# Fitting a minibinder to a cyanobacterial response regulator

How can a small protein grip a surface where oily side chains lie beside polar groups and exposed backbone? Covering the oily parts releases water, but any polar group buried along the way needs a new hydrogen-bonding partner. That is the problem posed by this site on a response regulator transcription factor from Cyanophyceae.

The target sequence, possibly a single domain, is: MNDIQTILVESEEKTRIALRVALRSQPGIEVASEATNGTTGLVLLESIDVDVAIVDAHLPDMSIREFIQQMHDLQIEATVKPSRLLILLDPNEPAIIVQTLAMHVEGYCLKNASVEQMAAAIRQIDAGNSYIDLGIAKHLLSV

The starting binder, a 70-residue design with three helices, is: MSIDELFQEVIELLEILIGKISPEQVKRLYAFFESYADDEEAEEVLSNLIRLLRSAAERFFREAREDEDQ

Co-folded model of the target and the binder:
């Protein structure tokens, strides 16, 4: 059986460790590598085969829009299967989703979602589906 | 599909997911999508949003059936 290969791009240490432990407890999901910033995350996406990239919308070195654009640029040039993207949104600032709506993103999840919800998002995205948390959908009414 | 038709689909999906939306909220949301500089970008944004919201609605109904079975 093939585990879903993921990377985790998250700058906050306690959050990164908690997410790694939680996701590795889920059957069929592997956290193959981690990055603390967008630049290193993009290097990982160039270097290893990743099914789903799990990326915090708040990156210390670039905007999430810049990350998404560079990821897509890498995939245009790639001869391997393109990685899919799950963006993690801060529950206090979910409006960042608006900045990415014109870009093709496979899914959005709140950073404080349960491990079961986050695993479900990863499995849906790996299967070729889209994913958005209900709480994020509610936030669209705040624009 | 026209921008107006896409927008109505977004509203319908949001009402499924989160309940009734006030006319004021609909007006603000419409103004937000109307602010995009060109219609092609607005159509892309609305289409992407519909795809995301449909996925959520399918999951919402699946979970509701699972709760009833318990």
């Amino acid at each position: 059986m093939n585990d879903i290969q993921t990377i985790l791009v998250e700058s906050e240490e306690k959050t990164r460790i908690a997410l790694r432990v939680a996701l590795r407890s889920q059957p069929g999901i592997e956290v193959a590598s981690e990055a603390t910033n967008g630049t290193t995350g993009l290097v990982l996406l160039e270097s290893i085969d990743v099914d789903v990239a799990i990326v915090d919308a708040h990156l210390p070195d670039m905007s999430i829009r810049e990350f998404i654009q560079q990821m897509h640029d890498l995939q245009i040039e790639a001869t391997v299967k393109p990685s899919r993207l799950l963006i993690l949104l801060d529950p206090n600032e979910p409006a960042i989703i608006v900045q990415t709506l014109a870009m093709h993103v496979e899914g959005y999840c709140l950073k404080n979602a349960s491990v079961e919800q986050m695993a479900a998002a990863i499995r849906q995205i790996d299967a070729g589906n889209s994913y958005i948390d209900l709480g994020i959908a509610k936030h669209l009414l705040s624009v | 599909m026209s921008i107006d038709e896409l927008f109505q689909e977004v509203i319908e999906l949001l009402e499924i997911l989160i309940g009734k939306i006030s006319p004021e909220q609909v007006k603000r949301l419409y103004a937000f999508f109307e602010s995009y500089a060109d219609d092609e970008e607005a159509e892309e944004v609305l289409s992407n949003l519909i795809r995301l919201l449909r996925s959520a609605a399918e999951r919402f109904f699946r979970e509701a059936r699972e709760d009833e079975d318990q």

Every structure and binding verdict here comes from computation, not experiment. Each trial makes one or two replacements in the current lead, the best binder so far, and is judged against it.

## Isoleucine 21 to valine

Is isoleucine 21 to valine bad news for predicted binding? No, it's good news, and the variant becomes the current lead. Both side chains touch target Leu141 from the loop after the binder's first helix. The smaller valine may fit more easily, though the contacts don't explain the gain.

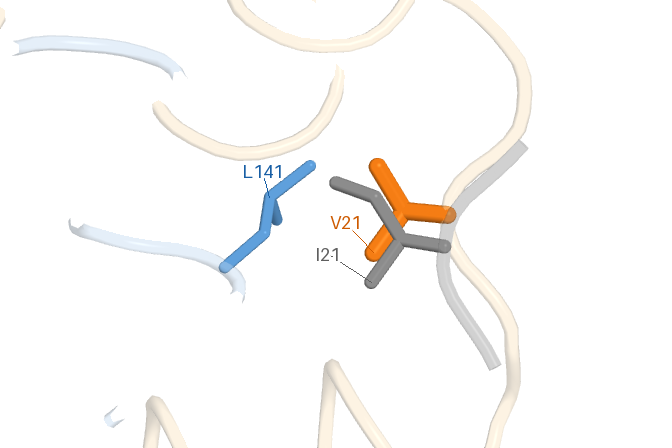
Isoleucine 21 to valine beside Leu141, with the old side chain gray, the new one orange and target residues blue. In every panel, a dashed line is a polar contact in that particular model; a bond that most other predictions lack is treated as absent in the text.

## Valine 45 to alanine

Is valine 45 to alanine an improvement or a regression in modelled binding? An improvement, and it is carried forward. Alanine, in the third helix, keeps valine's contacts with target Leu101 and Ala102. Binder Phe33 now reaches target Leu101, although binder Phe32 loses target Val143. A lone methyl group may let the helices settle closer.

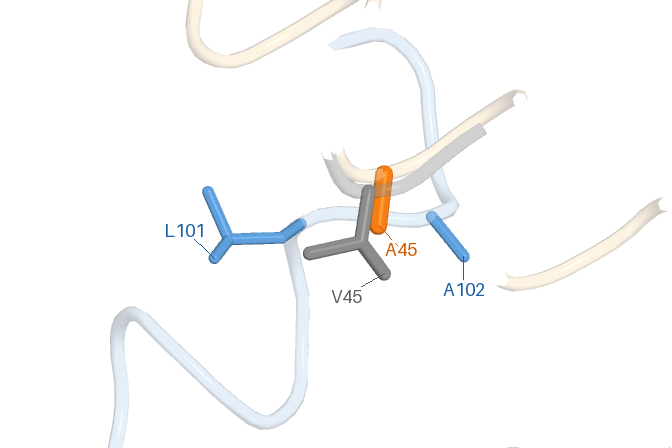
Valine 45 to alanine, with target Leu101 and Ala102.

## Asparagine 48 to methionine and arginine 51 to methionine

What's the predicted outcome of replacing both asparagine 48 and arginine 51 with methionine? A large reduction in binding. In the third helix, Asn48 hydrogen-bonds to the backbone of target Leu101 and Met103, and Arg51 to target Ser130 and the Val105 backbone. Met48 merely rests against target Leu101 and His104, while Met51 grazes target Ser130. The lost hydrogen bonds probably matter, but the blame cannot be divided.

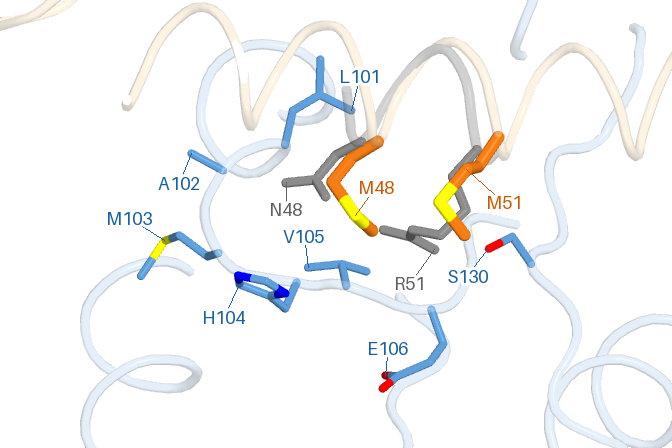
Asparagine 48 and arginine 51 to methionine, with target Leu101 through Glu106 and Ser130.

## Tyrosine 36 to asparagine

Does tyrosine 36 to asparagine spell trouble for computed binding? Yes, it does. From the second helix, Tyr36 hydrogen-bonds to the backbone of target Val98, whereas asparagine only brushes that residue. Being polar is apparently not enough without the reach.

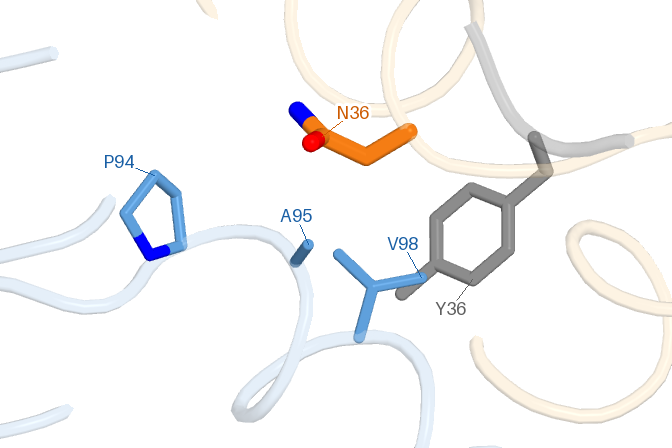
Tyrosine 36 to asparagine near target Pro94, Ala95 and Val98, with the old binder laid onto the new pose.

## Glutamine 25 to isoleucine

Does glutamine 25 to isoleucine improve on the current lead's predicted binding, or regress? It regresses. Isoleucine, in the second helix, turns a glancing touch on target Leu141 into a firm contact, but binder Val21 loses its own. The two may compete for that leucine.

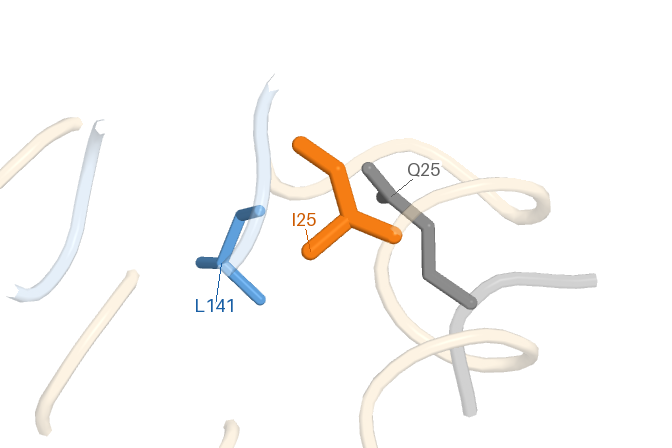
Glutamine 25 to isoleucine, with target Leu141.

## Glutamate 44 to phenylalanine and alanine 45 to tryptophan

What do glutamate 44 to phenylalanine and alanine 45 to tryptophan do to modelled binding? They reduce it. Phe44 meets target Ala102, as glutamate does. Trp45 keeps alanine's partners and adds target Val98, including a backbone hydrogen bond, while binder Phe33 loses target Leu101. The rings may crowd the third helix's seat, though neither is tested alone.

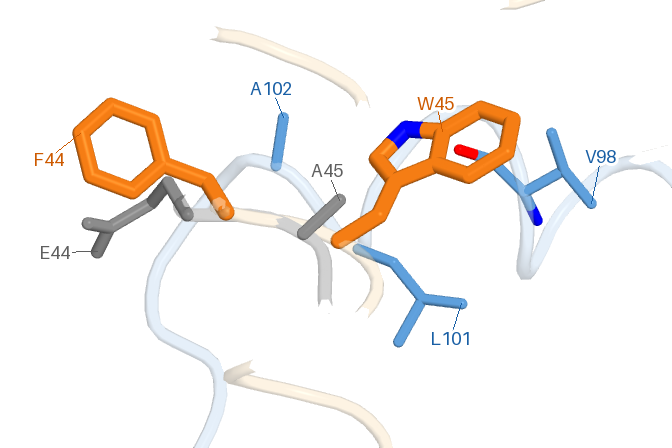
Glutamate 44 to phenylalanine and alanine 45 to tryptophan, with target Val98, Leu101 and Ala102.

## Arginine 51 to aspartate

Is arginine 51 to aspartate bad news for expected binding? Yes, it's bad news. Arginine lies against target His104 and hydrogen-bonds to target Ser130 and the Val105 backbone; aspartate scarcely reaches the serine. Made alone, this replacement suggests that the target's loops favor a long hydrogen-bond donor.

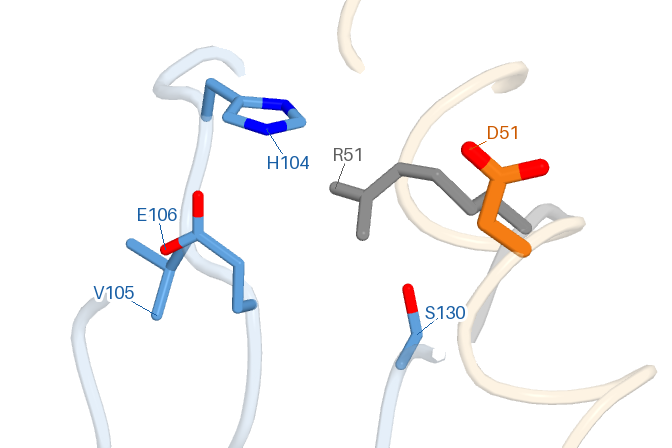
Arginine 51 to aspartate, with target His104, Val105, Glu106 and Ser130.

## Leucine 52 to arginine

In predicted binding, is leucine 52 to arginine an advance or a regression? A severe regression. Leu52, in the third helix, nestles against target Tyr108 and Ile132. With arginine, the binder cannot be placed reliably, plausibly because a charge is costly to bury in this hydrophobic spot.

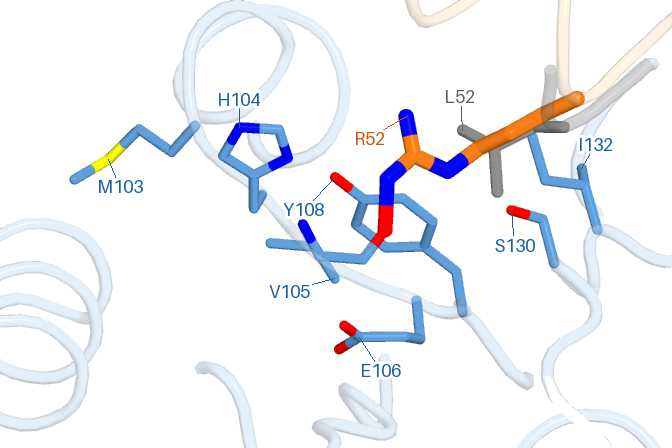
Leucine 52 to arginine, with nearby target residues including Tyr108, Ser130 and Ile132.

## Arginine 62 to glutamine

What's the computed binding outcome of arginine 62 to glutamine? No meaningful shift, so the current lead stays. Late in the third helix, arginine just skims target Gln124, and glutamine finds no lasting partner. There seems to be little to lose here.

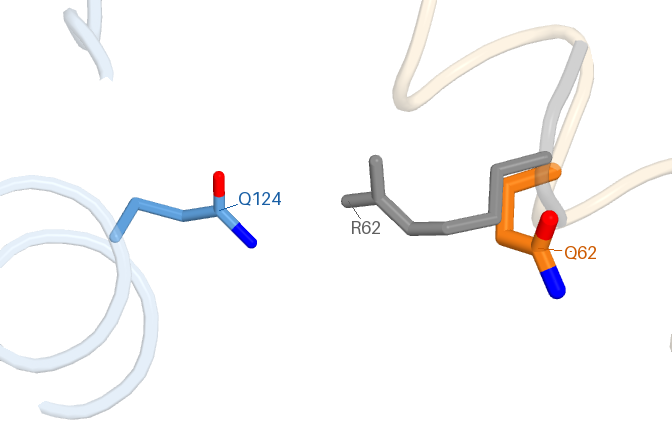
Arginine 62 to glutamine, with target Gln124.

## Arginine 59 to methionine

Is arginine 59 to methionine bad for predicted binding? No, neither good nor bad, and it is not kept. Methionine retains this third-helix position's contact with target Tyr131, gives up a hydrogen bond to the target's Ile132 backbone and gains target Gln124. The new contact may offset the lost bond.

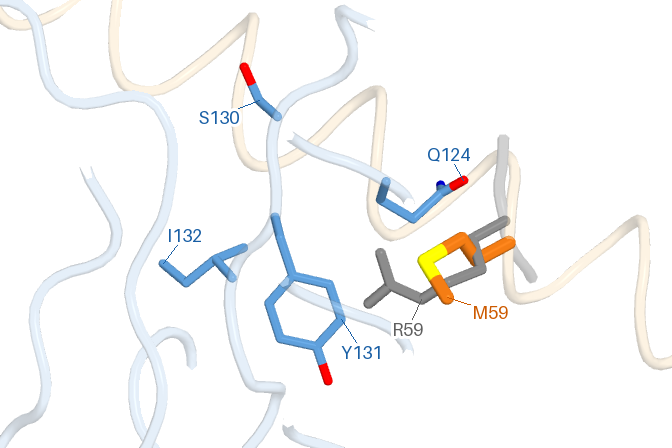
Arginine 59 to methionine, with target Gln124, Ser130, Tyr131 and Ile132.

## Leucine 49 to phenylalanine and alanine 56 to arginine

Are leucine 49 to phenylalanine and alanine 56 to arginine an improvement or a regression in modelled binding? An improvement, and both third-helix replacements join the current lead. Phe49 keeps leucine's contact with target Leu140 and trades target Leu101 for Ile132 and Ala137. Where Ala56 hardly reaches target Ile132 and Leu134, Arg56 lies along target Tyr131 and Leu134 and hydrogen-bonds to the Ile132 backbone. Fuller hydrophobic filling and the added bond may both help, but neither can be credited separately.

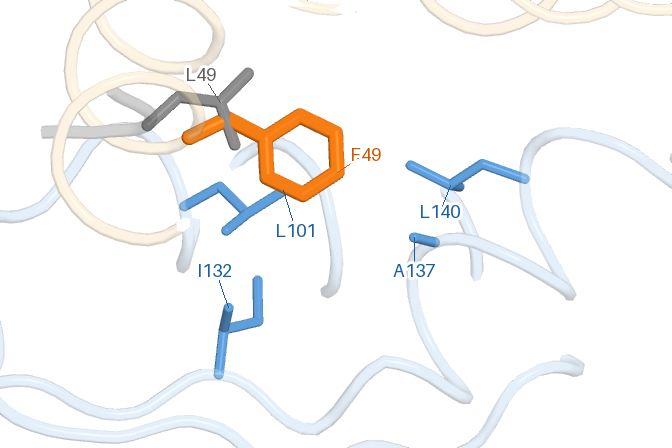
Leucine 49 to phenylalanine, with target Leu101, Ile132, Ala137 and Leu140.

## Leucine 29 to lysine and phenylalanine 33 to leucine

What's the expected outcome of leucine 29 to lysine with phenylalanine 33 to leucine? A steep reduction in binding. From the second helix, Leu29 covers target Leu140 and Leu141, and Phe33 covers target Val98 and Leu140. Neither new side chain stays in touch with the target. Adding a charge while removing a ring likely disrupts this oily face.

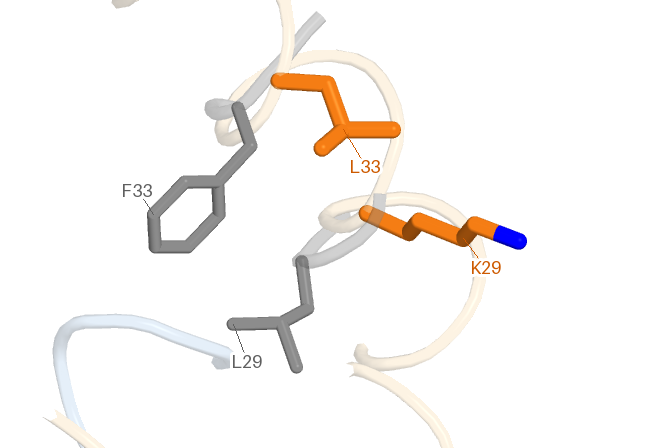
Leucine 29 to lysine and phenylalanine 33 to leucine, with the old binder laid onto the new pose and no target residue close enough to draw.

## Leucine 52 to phenylalanine and arginine 56 to glutamate

Are leucine 52 to phenylalanine and arginine 56 to glutamate bad news for computed binding? Yes, they are. Phe52 keeps target Tyr108 and Ile132 and spreads onto neighbors including Glu106 and Ser130, while binder Arg51 loses its bond to the target's Val105 backbone. Glu56 still bonds to the target's Ile132 backbone but gives up Tyr131 and Leu134. An oversized ring, the lost arginine contacts or both could be responsible.

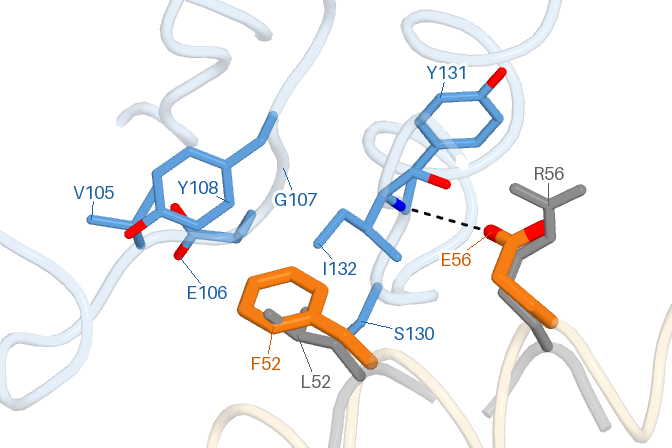
Leucine 52 to phenylalanine and arginine 56 to glutamate, with target Val105 through Tyr108 and Ser130 through Ile132.

## Alanine 45 to valine

Does returning alanine 45 to valine improve or worsen predicted binding? It worsens it sharply. Both residues touch target Leu101 and Ala102, but with valine, binder Phe32, Phe33 and Tyr36 lose target Ile97, Leu140 and Pro94, respectively. The extra bulk seems to shift the neighboring helix, consistent with alanine's earlier advantage.

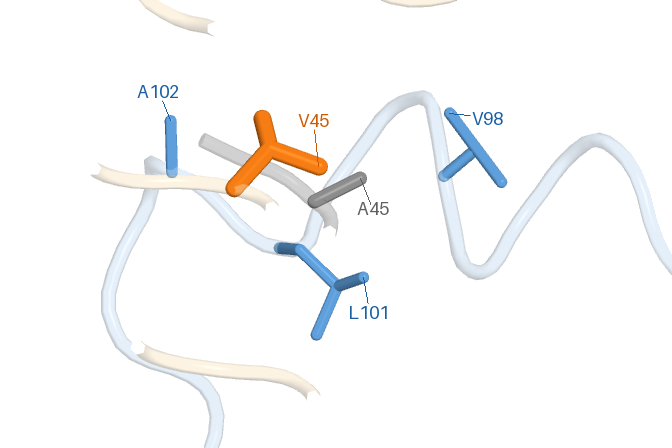
Alanine 45 to valine, with target Val98, Leu101 and Ala102.

## Leucine 14 to aspartate

What happens to modelled binding with leucine 14 to aspartate? It is reduced. Leu14, in the first helix, touches target Leu141, while aspartate has no consistent partner. Binder Leu17 and Ile18 also lose target Leu134, and Ile18 loses target Lys138, suggesting that the charge unsettles this helix.

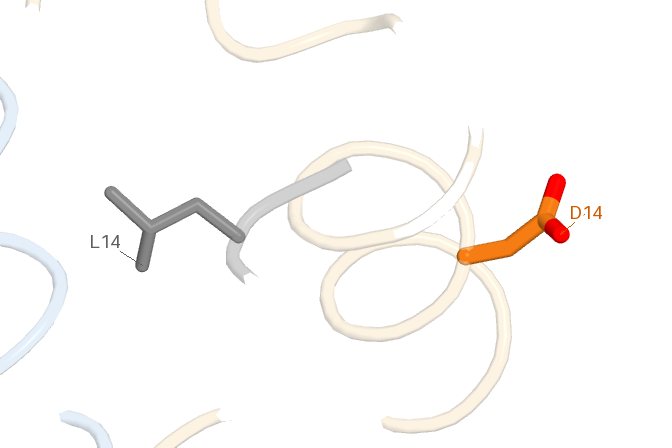
Leucine 14 to aspartate, with the old binder laid onto the new pose and no target residue near enough to show.

## Phenylalanine 33 to tryptophan and arginine 51 to valine

Do phenylalanine 33 to tryptophan and arginine 51 to valine bode ill for predicted binding? Yes, very much so. Trp33 meets target Leu101 instead of Val98 and Leu140, and Val51 cannot form arginine's hydrogen bonds to target Val105 and Ser130. Losing Arg51 is costly by itself in the aspartate trial, so the tryptophan's share is uncertain.

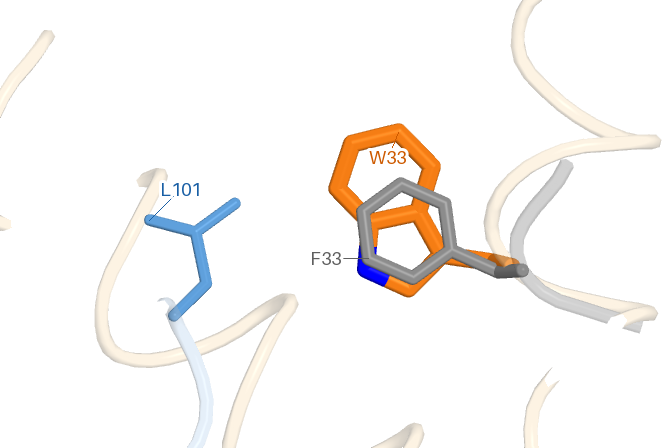
Phenylalanine 33 to tryptophan beside target Leu101, with the old binder laid onto the new pose.

## Isoleucine 11 to valine and isoleucine 18 to methionine

Are isoleucine 11 to valine and isoleucine 18 to methionine an improvement or a regression in expected binding? Neither; the variant performs on par and is not kept. In the first helix, position 11 has no persistent target contact either way. Met18 keeps target Leu134 and Lys138 and adds Ala137, so the oily character seems to be preserved without real gain.

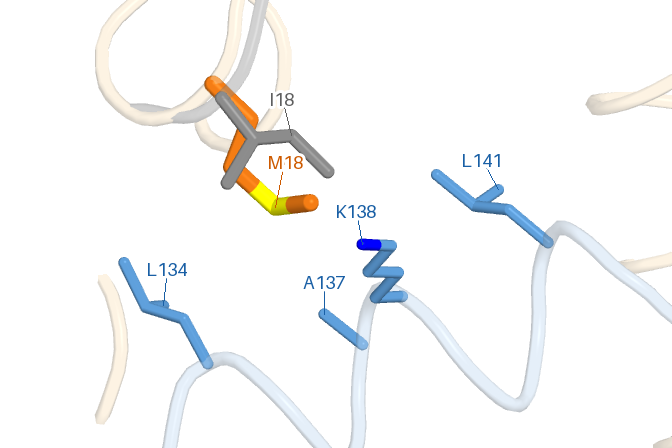
Isoleucine 18 to methionine, with target Leu134, Ala137, Lys138 and Leu141.

## Leucine 52 to arginine and arginine 56 to histidine

What's the predicted binding outcome of leucine 52 to arginine with arginine 56 to histidine? A large reduction. No dependable complex emerges to preserve Leu52's hold on target Tyr108 and Ile132, or Arg56's on target Tyr131, Ile132 and Leu134. Arg52 alone has the same effect earlier, so little can be learned about histidine.

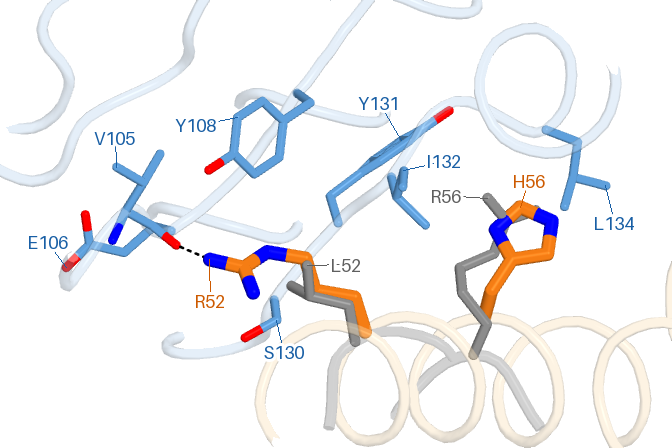
Leucine 52 to arginine and arginine 56 to histidine, with target residues including Tyr108, Tyr131, Ile132 and Leu134.

## What does this target want from a binder?

The best design carries isoleucine 21 to valine, valine 45 to alanine, leucine 49 to phenylalanine and alanine 56 to arginine. It is predicted to bind far better than the start, with a confidently modelled interface.

Its sequence is: MSIDELFQEVIELLEILIGKVSPEQVKRLYAFFESYADDEEAEEALSNFIRLLRSRAERFFREAREDEDQ

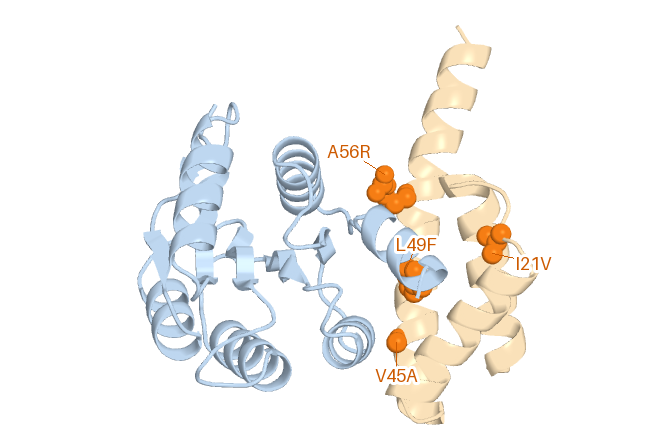
The whole final complex, with the target pale blue, the binder pale orange and side chains that differ from the start as orange spheres.

The predictions favor a hydrophobic face of well-sized side chains. Binder Leu14, Val21 and Leu29 gather around target Leu141, while binder Phe32, Phe33 and Tyr36 cover the region around target Val98. Binder position 45 does best as a small alanine against target Leu101 and Ala102, and position 52 as leucine against target Tyr108 and Ile132.

They also favor hydrogen-bond donors beside that face: binder Asn48 at the target's Leu101 backbone, and binder Arg51 at target Val105 and Ser130. Binder Phe49 and Arg56 are favored as a pair around target Ile132. Binder positions 11, 18, 59 and 62 tolerate the replacements tried.

The predictions argue against charge at binder positions 14 and 52, and probably 29, against bulk at 45, and against giving up Tyr36 or Arg51. Added contact is not enough on its own, especially when a neighbor loses its hold in exchange.